Engineer: How does an antibody grip a surface where greasy and aromatic side chains sit among lysines, arginines and exposed backbone? That is the problem at this site on a bacterial thioredoxin-dependent peroxiredoxin.

The target: MNTPTLLSPGEQSPSFDFRYANGLHGHTDELTGPYLVYFYPRDDTPGCTKEACAFRDKFSDFNEAGLTVIGVSCDDEISHDKFRQKFNLPFPLVADTDQTLVNAFGVWGMKKFMGKEYEGIHRISFLVGPDGVILKTYPKVKPDEHAEEVLRDAHAHF

The starting antibody Fv: VH: EVQLLESGGGLVQPGGSLRLSCAVSGITFSENDFNWVRQAPGKGLEWIGIIYSSGSTSYATWAKGRFTISRDNSKNTVYLQMNSLRAEDTAVYYCARPSVDLERAEASALWGQGTLVTVSS VL: DIQMTQSPSSVSASVGDRVTITCQSSPSDEEVFVSWYQQKPGKAPKLLIYEESELASGVPSRFSGSGSGTDFTLTISSLQPEDFATYYCGGDSSSSPVATFGGGTKVEIK

This is the structural model for those sequences.
């Protein structure tokens, strides 16, 4: 598969539908505040769980900052429902099963392990302003530090 | 469950040859890639090479020319042919499965128990 | 082939200590993917970390990996008696199908 170019600060964020944790429909064009799109490789793996739980634990702080947090992986909705229920995740998880979003944001790419090459989602996040313009890209996310990092950046920008 | 079992180790004289086997069970062998890694006594790990499901191979530069990895899908077995052996080739030889199915991490990083090769006069 | 320079070669620490092990890749213009392994005496290695920071399933959360560019670390936040082992980093060059291990770090519990 081709690896698309990673979106950069100053570019327009691709628009997409999502569902809030309570089941209500949402769309990024309808958000009035800034939002974070965070891409993670797979539901219910240690790193992805650590990252998701850190966002959950700071959810009230993100709400006070007016920042909507949206998680994206290529897992299907059944997997996301299990992951959300298991860890009480209060934010949307988008099922990008056709890889439309991972390719549009440029986070799908090559990885290696013990000489084996494979493709997957790179753990990359995008802080998007209220006007839909990308303000900051996090190209090398550390799962245990990312939620606090994003909150600091949100306070600095908003 | 997934098992990797190395065999064929033993004592061999310098300049000799030896073929190691890695018998694989509990997975679809033909869809998987396999490594050989060695460890000299009291020393660190040394990556030898990989054989892909396609049958293509890649080797560390030091191993090229003397070591050859092959596979037989009908026997679910990976081989390491070692030629022109020297004392410094004395090591435990492991096969390993470099899988990236992260939901089953225990299976994704499976190593065999290893087989000892001793090169000595 | 890339090189993975691991340090220190050994460390003695007490239960409860934070232990940090480092690997540096070379040449500096090669992007690498890093994994970490634990090996106990007489046993095959066990995967701890892949893709620099991703914890393998079944591995205790006191283990973590970090780093980018050429500098990578494995951290044990609170050393336990069962963590006595030798630890290896593994590197995969983005530009070639060759993998390399670091020289290893022996962790001894006082």
């Amino acid at each position: 598969m081709n690896t698309p170019t990673l979106l950069s600060p100053g570019e327009q964020s691709p628009s997409f539908d999502f569902r809030y944790a309570n089941g209500l429909h949402g769309h990024t064009d309808e958000l009035t505040g800034p939002y974070l799109v965070y891409f993670y490789p797979r539901d219910d793996t240690p790193g992805c769980t650590k990252e998701a739980c850190a966002f959950r634990d700071k959810f009230s702080d993100f709400n006070e900052a007016g920042l909507t947090v949206i998680g994206v992986s290529c897992d299907d909705e059944i997997s996301h429902d299990k992951f959300r229920q298991k860890f009480n995740l209060p934010f949307p998880l988008v099922a990008d099963t056709d890889q439309t979003l991972v390719n549009a944001f440029g986070v799908w790419g090559m990885k290696k392990f013990m000489g084996k090459e494979y493709e997957g989602i790179h753990r990359i996040s995008f802080l998007v302003g209220p006007d839909g313009v990308i303000l900051k890209t996090y190209p090398k996310v550390k799962p245990d530090e990312h939620a606090e990092e994003v909150l600091r950046d949100a306070h600095a920008h908003f | 469950e997934v098992q990797l079992l190395e065999s064929g180790g033993g004592l061999v004289q310098p300049g000799g040859s030896l073929r190691l086997s890695c018998a694989v069970s509990g997975i679809t062998f033909s869809e998987n890639d396999f490594n050989w890694v060695r460890q000299a006594p009291g020393k660190g790990l040394e990556w030898i090479g990989i054989i892909y499901s396609s049958g293509s191979t890649s080797y560390a530069t030091w191993a090229k020319g003397r070591f050859t990895i092959s596979r037989d899908n009908s026997k679910n077995t990976v081989y390491l042919q070692m030629n022109s052996l020297r004392a410094e080739d004395t090591a435990v030889y492991y096969c390993a499965r470099p899988s990236v199915d992260l939901e089953r991490a225990e299976a994704s990083a499976l190593w065999g128990q290893g087989t000892l090769v001793t090169v000595s006069s | 082939d890339i090189q993975m320079t691991q340090s220190p070669s050994s460390v003695s620490a007490s239960v409860g200590d934070r232990v940090t092990i480092t690997c540096q890749s070379s040449p500096s213009d090669e992007e690498v993917f890093v994994s970490w392994y634990q090996q106990k005496p007489g046993k095959a290695p066990k995967l701890l970390i892949y893709e620099e920071s991703e914890l393998a399933s079944g591995v205790p959360s006191r283990f973590s990996g970090s780093g980018s560019g050429t500098d990578f670390t494995l951290t044990i936040s609170s050393l336990q008696p069962e963590d006595f082992a030798t630890y290896y980093c593994g590197g995969d060059s983005s530009s070639s199908p060759v993998a390399t291990f670091g020289g290893g770090t022996k962790v001894e519990i006082k």

Analyst: Every structure and binding outcome here is computed, not measured. H: and L: mark the antibody's heavy and light chains, each numbered sequentially, and unprefixed residues are the target's. Each variant is compared with the reference, the best design so far.

Engineer: True or false: L:Y50F+L:E51K+L:L55R changes predicted binding very little.

Analyst: False; it deteriorates sharply, and no reliable pose emerges. In the starting design, L:Tyr50 rests against Phe113 and L:Leu55 against Pro46, while L:Glu51 pairs with Lys111 and hydrogen-bonds to Tyr118. Adding positive charge beside a basic surface plausibly causes repulsion.

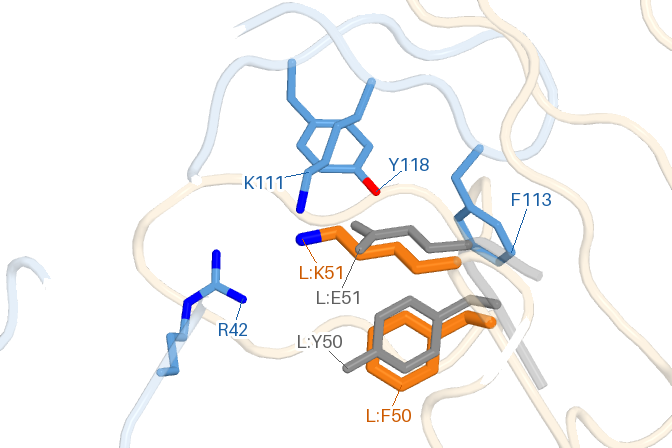
L:E51K and L:Y50F are overlaid on the earlier pose near Arg42, Lys111, Phe113 and Tyr118, with old side chains gray, new ones orange and target residues blue. Throughout, dashed lines are the polar contacts of just the one model drawn; the description keeps to bonds found in a majority of the models.

Engineer: Say we engineer in H:A107F+L:F33Y+L:S53Y. Predicted gain, loss, or no real change?

Analyst: A large gain, and this becomes the reference. In CDR-H3, H:Phe107 reaches Phe113 and Tyr118, where alanine made no steady contact. L:Tyr33 stays against Lys111, Lys112 and His122 and adds a hydrogen bond to the Met110 backbone. L:Tyr53 leans on Pro143, which serine only grazed. The added rings probably bury more nonpolar surface, though the credit is shared.

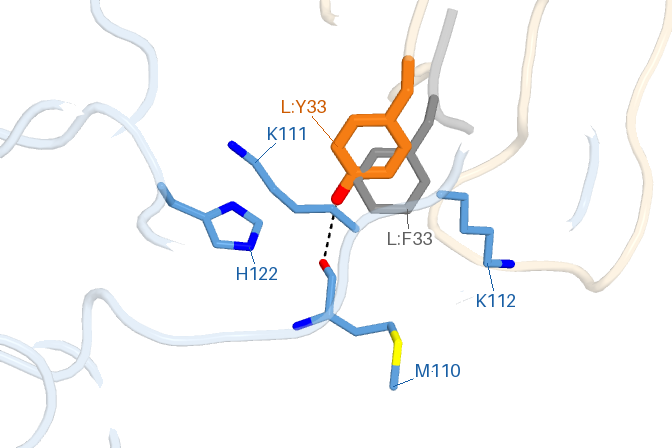
L:F33Y is shown with Met110, Lys111, Lys112 and His122.

Engineer: If we swap in H:I50Q+L:E54W, does the modelled hold differ?

Analyst: Yes, it loses hold badly. H:Gln50 meets Gly115 as isoleucine did. In CDR-L2, however, L:Glu54 forms a salt bridge with Arg123 and hydrogen-bonds to Thr45 and the Gly47 backbone, whereas tryptophan merely lies against Thr45. Bulk seems a poor replacement for that polar network.

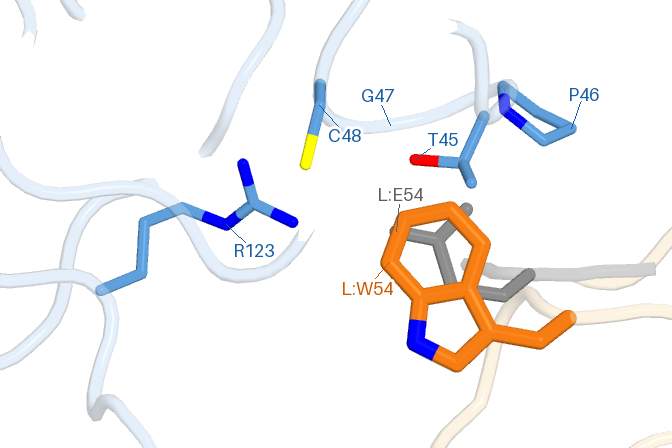
L:E54W is shown with Thr45, Pro46, Gly47, Cys48 and Arg123.

Engineer: Any predicted binding penalty from H:P98F+L:P97S?

Analyst: None; it's a clear bonus, and both substitutions join the reference. H:Phe98 keeps proline's contacts with Phe113 and Met114, giving up Lys116. In CDR-L3, L:Ser97 hydrogen-bonds to Glu117, where proline just brushed Lys112. L:Glu51 also gains a salt bridge with Arg42. Either substitution could be responsible.

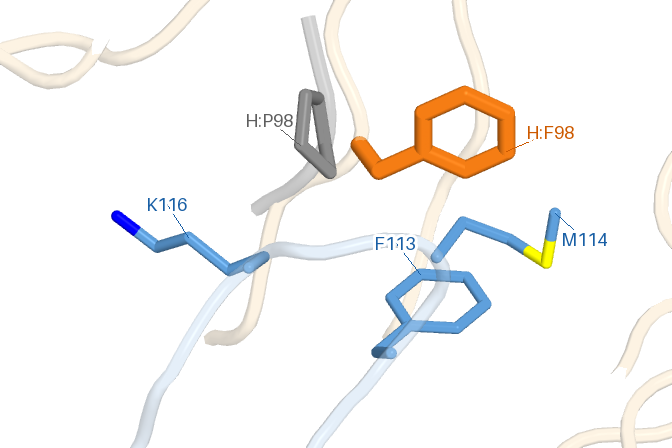
H:P98F is shown with Phe113, Met114 and Lys116.

Engineer: Does H:F98Y+L:Y53R+L:S93K undermine what the reference does well?

Analyst: Yes, severely, in the prediction. H:Tyr98 and L:Lys93 preserve the old contacts, and L:Arg53 even adds a bond to the Val141 backbone. But L:Glu51 loses Arg42, and L:Glu54 loses its bond to Thr45. Extra positive charge, or a hydroxyl in a greasy spot, may unsettle the fit.

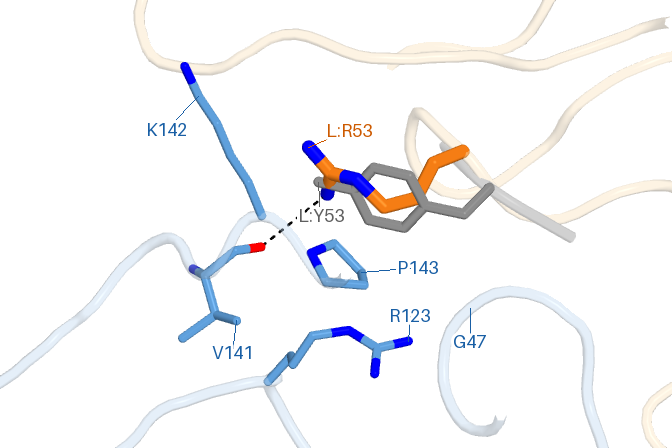
L:Y53R is shown with Arg123, Val141, Lys142 and Pro143.

Engineer: True or false: H:D33T+L:E54D+L:S94P changes predicted binding very little.

Analyst: False; it deteriorates. H:Thr33 forfeits aspartate's salt bridge with Lys116. The shorter L:Asp54 pairs with Arg42, abandoning Thr45, Gly47 and Arg123, so reach may matter alongside charge. L:Pro94 picks up Met110, apparently too little to compensate.

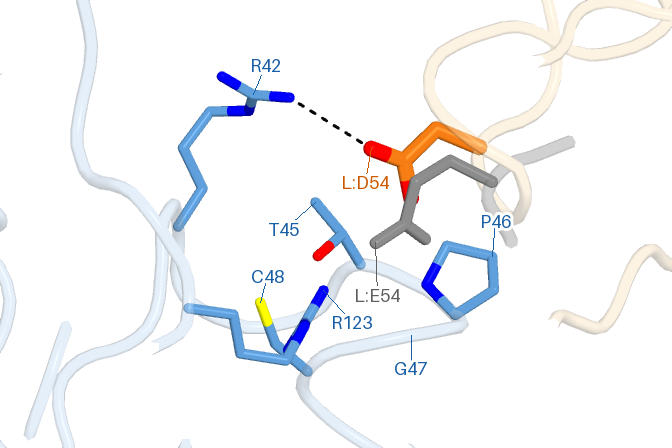
L:E54D is shown with Arg42, Thr45, Pro46, Gly47 and Arg123.

Engineer: Say we introduce H:S108N+L:Y33F+L:S94E. Gain, loss, or no real change?

Analyst: No real change is predicted, so the reference stands. H:Asn108 only skims Phe113, like serine. L:Phe33 drops the Met110 hydrogen bond but keeps its ring contacts, while L:Glu94 settles against Thr3 and bonds to Lys112 through its backbone.

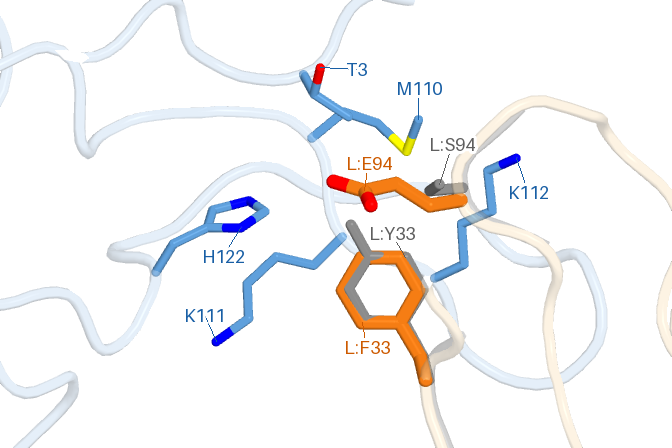
L:Y33F and L:S94E are shown with Thr3, Met110, Lys111, Lys112 and His122.

Engineer: If we swap in H:F107N+L:S97P, does the modelled hold differ?

Analyst: Yes, it is far weaker. H:Asn107 retains Phe113 but loses Tyr118, and L:Pro97 cannot bond to Glu117. The L:Glu51 bridge to Arg42 goes too. A small polar amide probably covers those target rings poorly, though the lost serine may also count.

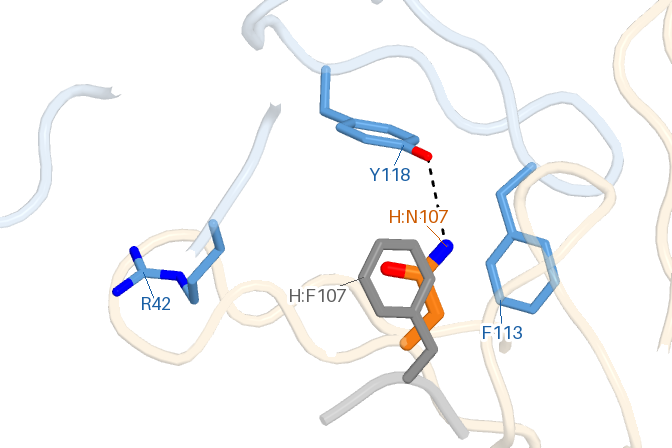
H:F107N is shown with Arg42, Phe113 and Tyr118.

Engineer: Any predicted penalty from H:F107P+L:Y33F+L:Y53S?

Analyst: Yes, a heavy one. H:Pro107 still meets Phe113 and Tyr118, L:Ser53 still meets Pro143, and L:Phe33 again lacks the Met110 bond. The contacts explain little here, but smaller side chains at H:107 and L:53 presumably bury less surface.

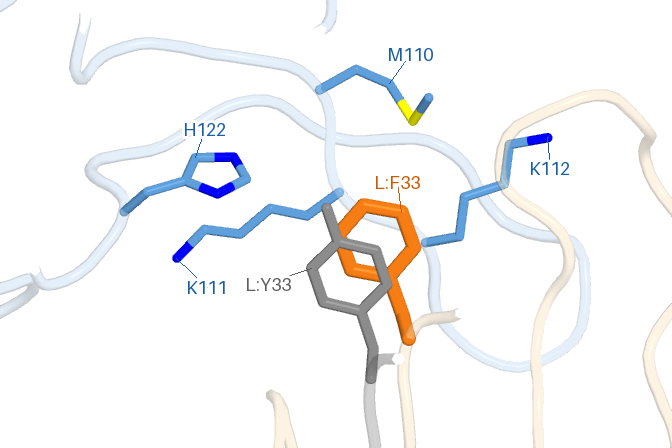
L:Y33F is shown with Met110, Lys111, Lys112 and His122.

Engineer: Does L:S93Y+L:A99W undermine the reference?

Analyst: Yes, predicted binding falls. L:Tyr93 keeps the backbone bond to Lys112, and L:Trp99 touches Met114 as alanine did. However, H:Asn35 loses its bond to the Met114 backbone and L:Asp92 slips off Phe113, which suggests crowding.

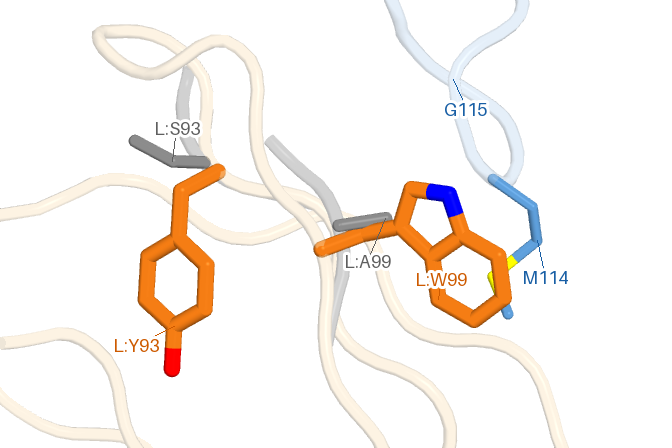
L:A99W and L:S93Y are shown with Met114 and Gly115.

Engineer: True or false: H:L102P+L:Y33F changes predicted binding very little.

Analyst: True, and the reference stays. H:Pro102 takes over leucine's contact with Tyr118. L:Phe33 gives up the Met110 bond, again at no apparent cost, so that hydroxyl looks dispensable.

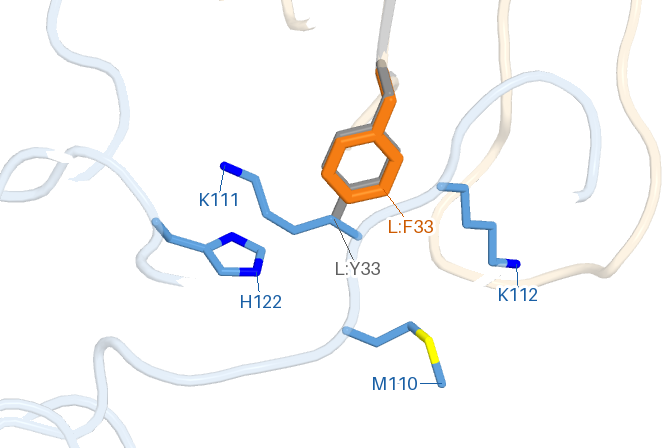
L:Y33F is shown beside Met110, Lys111, Lys112 and His122.

Engineer: Say we try H:F98L+H:F107P. Gain, loss, or no real change?

Analyst: A large predicted loss. H:Leu98 keeps Met114 but trades Phe113 for Lys116. H:Pro107 retains its partners, yet H:Val100 leaves Phe113 and H:Leu102 leaves Tyr118. Removing both rings seems to loosen the whole CDR-H3 cluster.

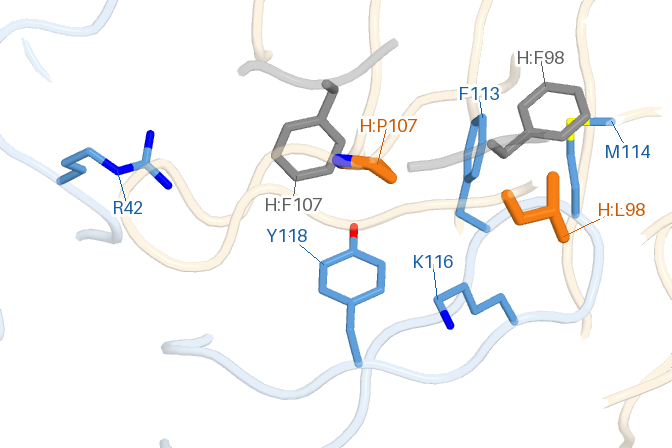
H:F98L and H:F107P are shown with Phe113, Met114, Lys116 and Tyr118.

Engineer: If we swap in L:Y53R+L:E54L, does the modelled hold differ?

Analyst: Yes, much of it goes. Neither new residue makes steady contact, so the Pro143 contact and the network with Thr45, Gly47 and Arg123 vanish. L:Leu55 also leaves Pro46. CDR-L2, now more positive, appears to pull away from this basic patch.

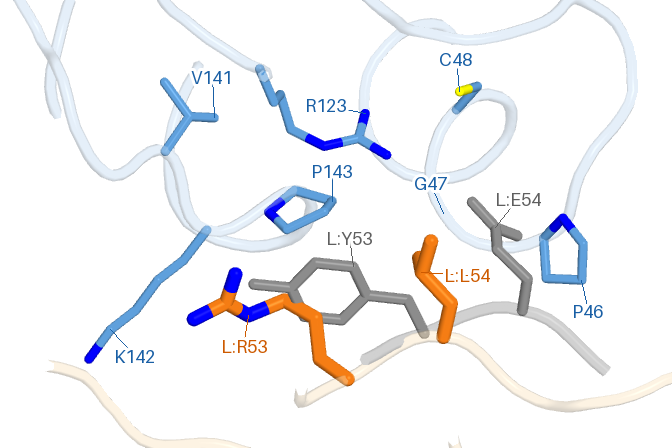
L:Y53R and L:E54L are shown with Pro46, Gly47, Arg123 and Pro143.

Engineer: Any predicted penalty from H:F98W+L:D92H+L:S95I?

Analyst: Yes, a steep one. H:Trp98 keeps Phe113 and Met114, and L:Ile95 hardly reaches Lys112. L:Asp92 bonds to the backbone of both Met114 and Gly115, but histidine keeps only the Gly115 bond. H:Asn35 loses its Met114 bond as well. Larger rings may displace this target turn.

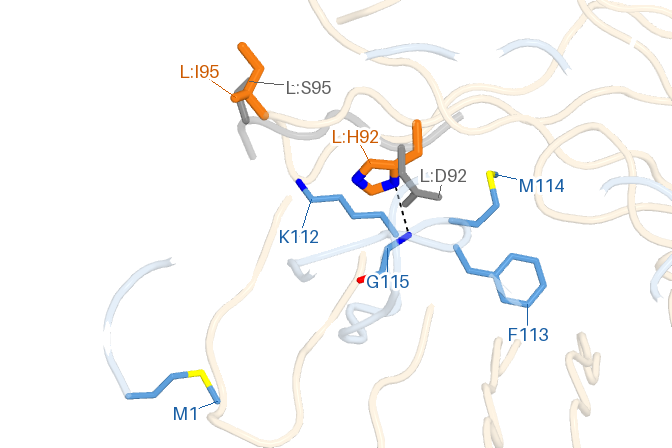
L:D92H and L:S95I are shown with Lys112, Phe113, Met114 and Gly115.

Engineer: Does H:L102I+L:S94L undermine the reference?

Analyst: No, it is predicted to keep pace, without replacing it. H:Ile102 holds Tyr118 as leucine did. L:Leu94 reaches Met110 and Lys111, unlike the loosely engaged serine, but contacts with His122, Phe113 and Met114 lapse elsewhere, perhaps cancelling any benefit.

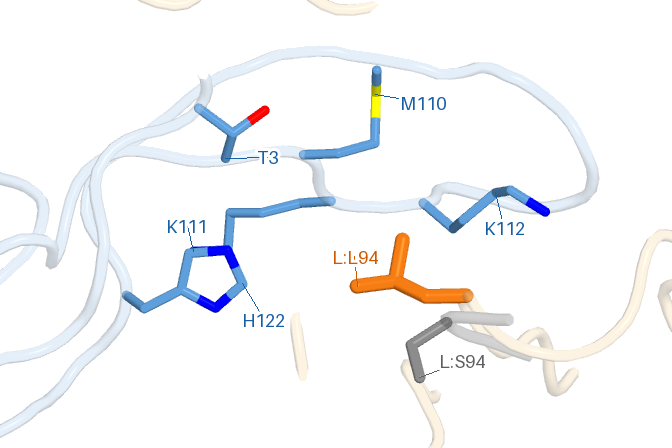
L:S94L is shown with Thr3, Met110, Lys111, Lys112 and His122.

Engineer: Which design is best overall?

Analyst: The one carrying H:P98F+H:A107F+L:F33Y+L:S53Y+L:P97S. It is predicted to bind far better than the starting design, with a confidently modelled interface.

Its sequence: VH: EVQLLESGGGLVQPGGSLRLSCAVSGITFSENDFNWVRQAPGKGLEWIGIIYSSGSTSYATWAKGRFTISRDNSKNTVYLQMNSLRAEDTAVYYCARFSVDLERAEFSALWGQGTLVTVSS VL: DIQMTQSPSSVSASVGDRVTITCQSSPSDEEVYVSWYQQKPGKAPKLLIYEEYELASGVPSRFSGSGSGTDFTLTISSLQPEDFATYYCGGDSSSSSVATFGGGTKVEIK

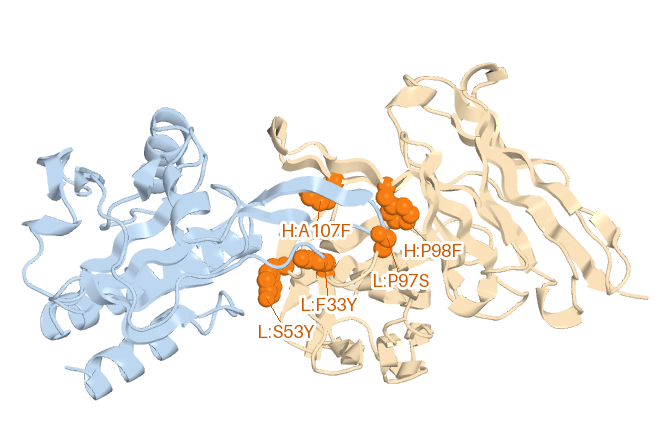
The whole final complex is shown with the target pale blue, the binder pale orange and side chains that differ from the start as orange spheres.

Engineer: So what does this target want from a binder?

Analyst: The predictions favor nonpolar cover over Phe113, Met114 and Tyr118, supplied by phenylalanines at H:98 and H:107, and a tyrosine at L:53 against Pro143. Around these they favor acids facing the target's bases: H:Asp33 for Lys116, L:Glu51 for Arg42 and Lys111, and the long L:Glu54 for Arg123. Compact polar side chains complete the fit, with L:Asp92 and H:Asn35 holding the backbone around Met114, and L:Ser97 reaching Glu117.

Either phenylalanine or tyrosine serves at L:33, and H:102 and L:94 look tolerant. The predictions argue against adding positive charge to CDR-L2, replacing L:Glu54, shrinking the CDR-H3 rings or crowding Met114. Because substitutions always came in groups, each single-position preference remains an inference.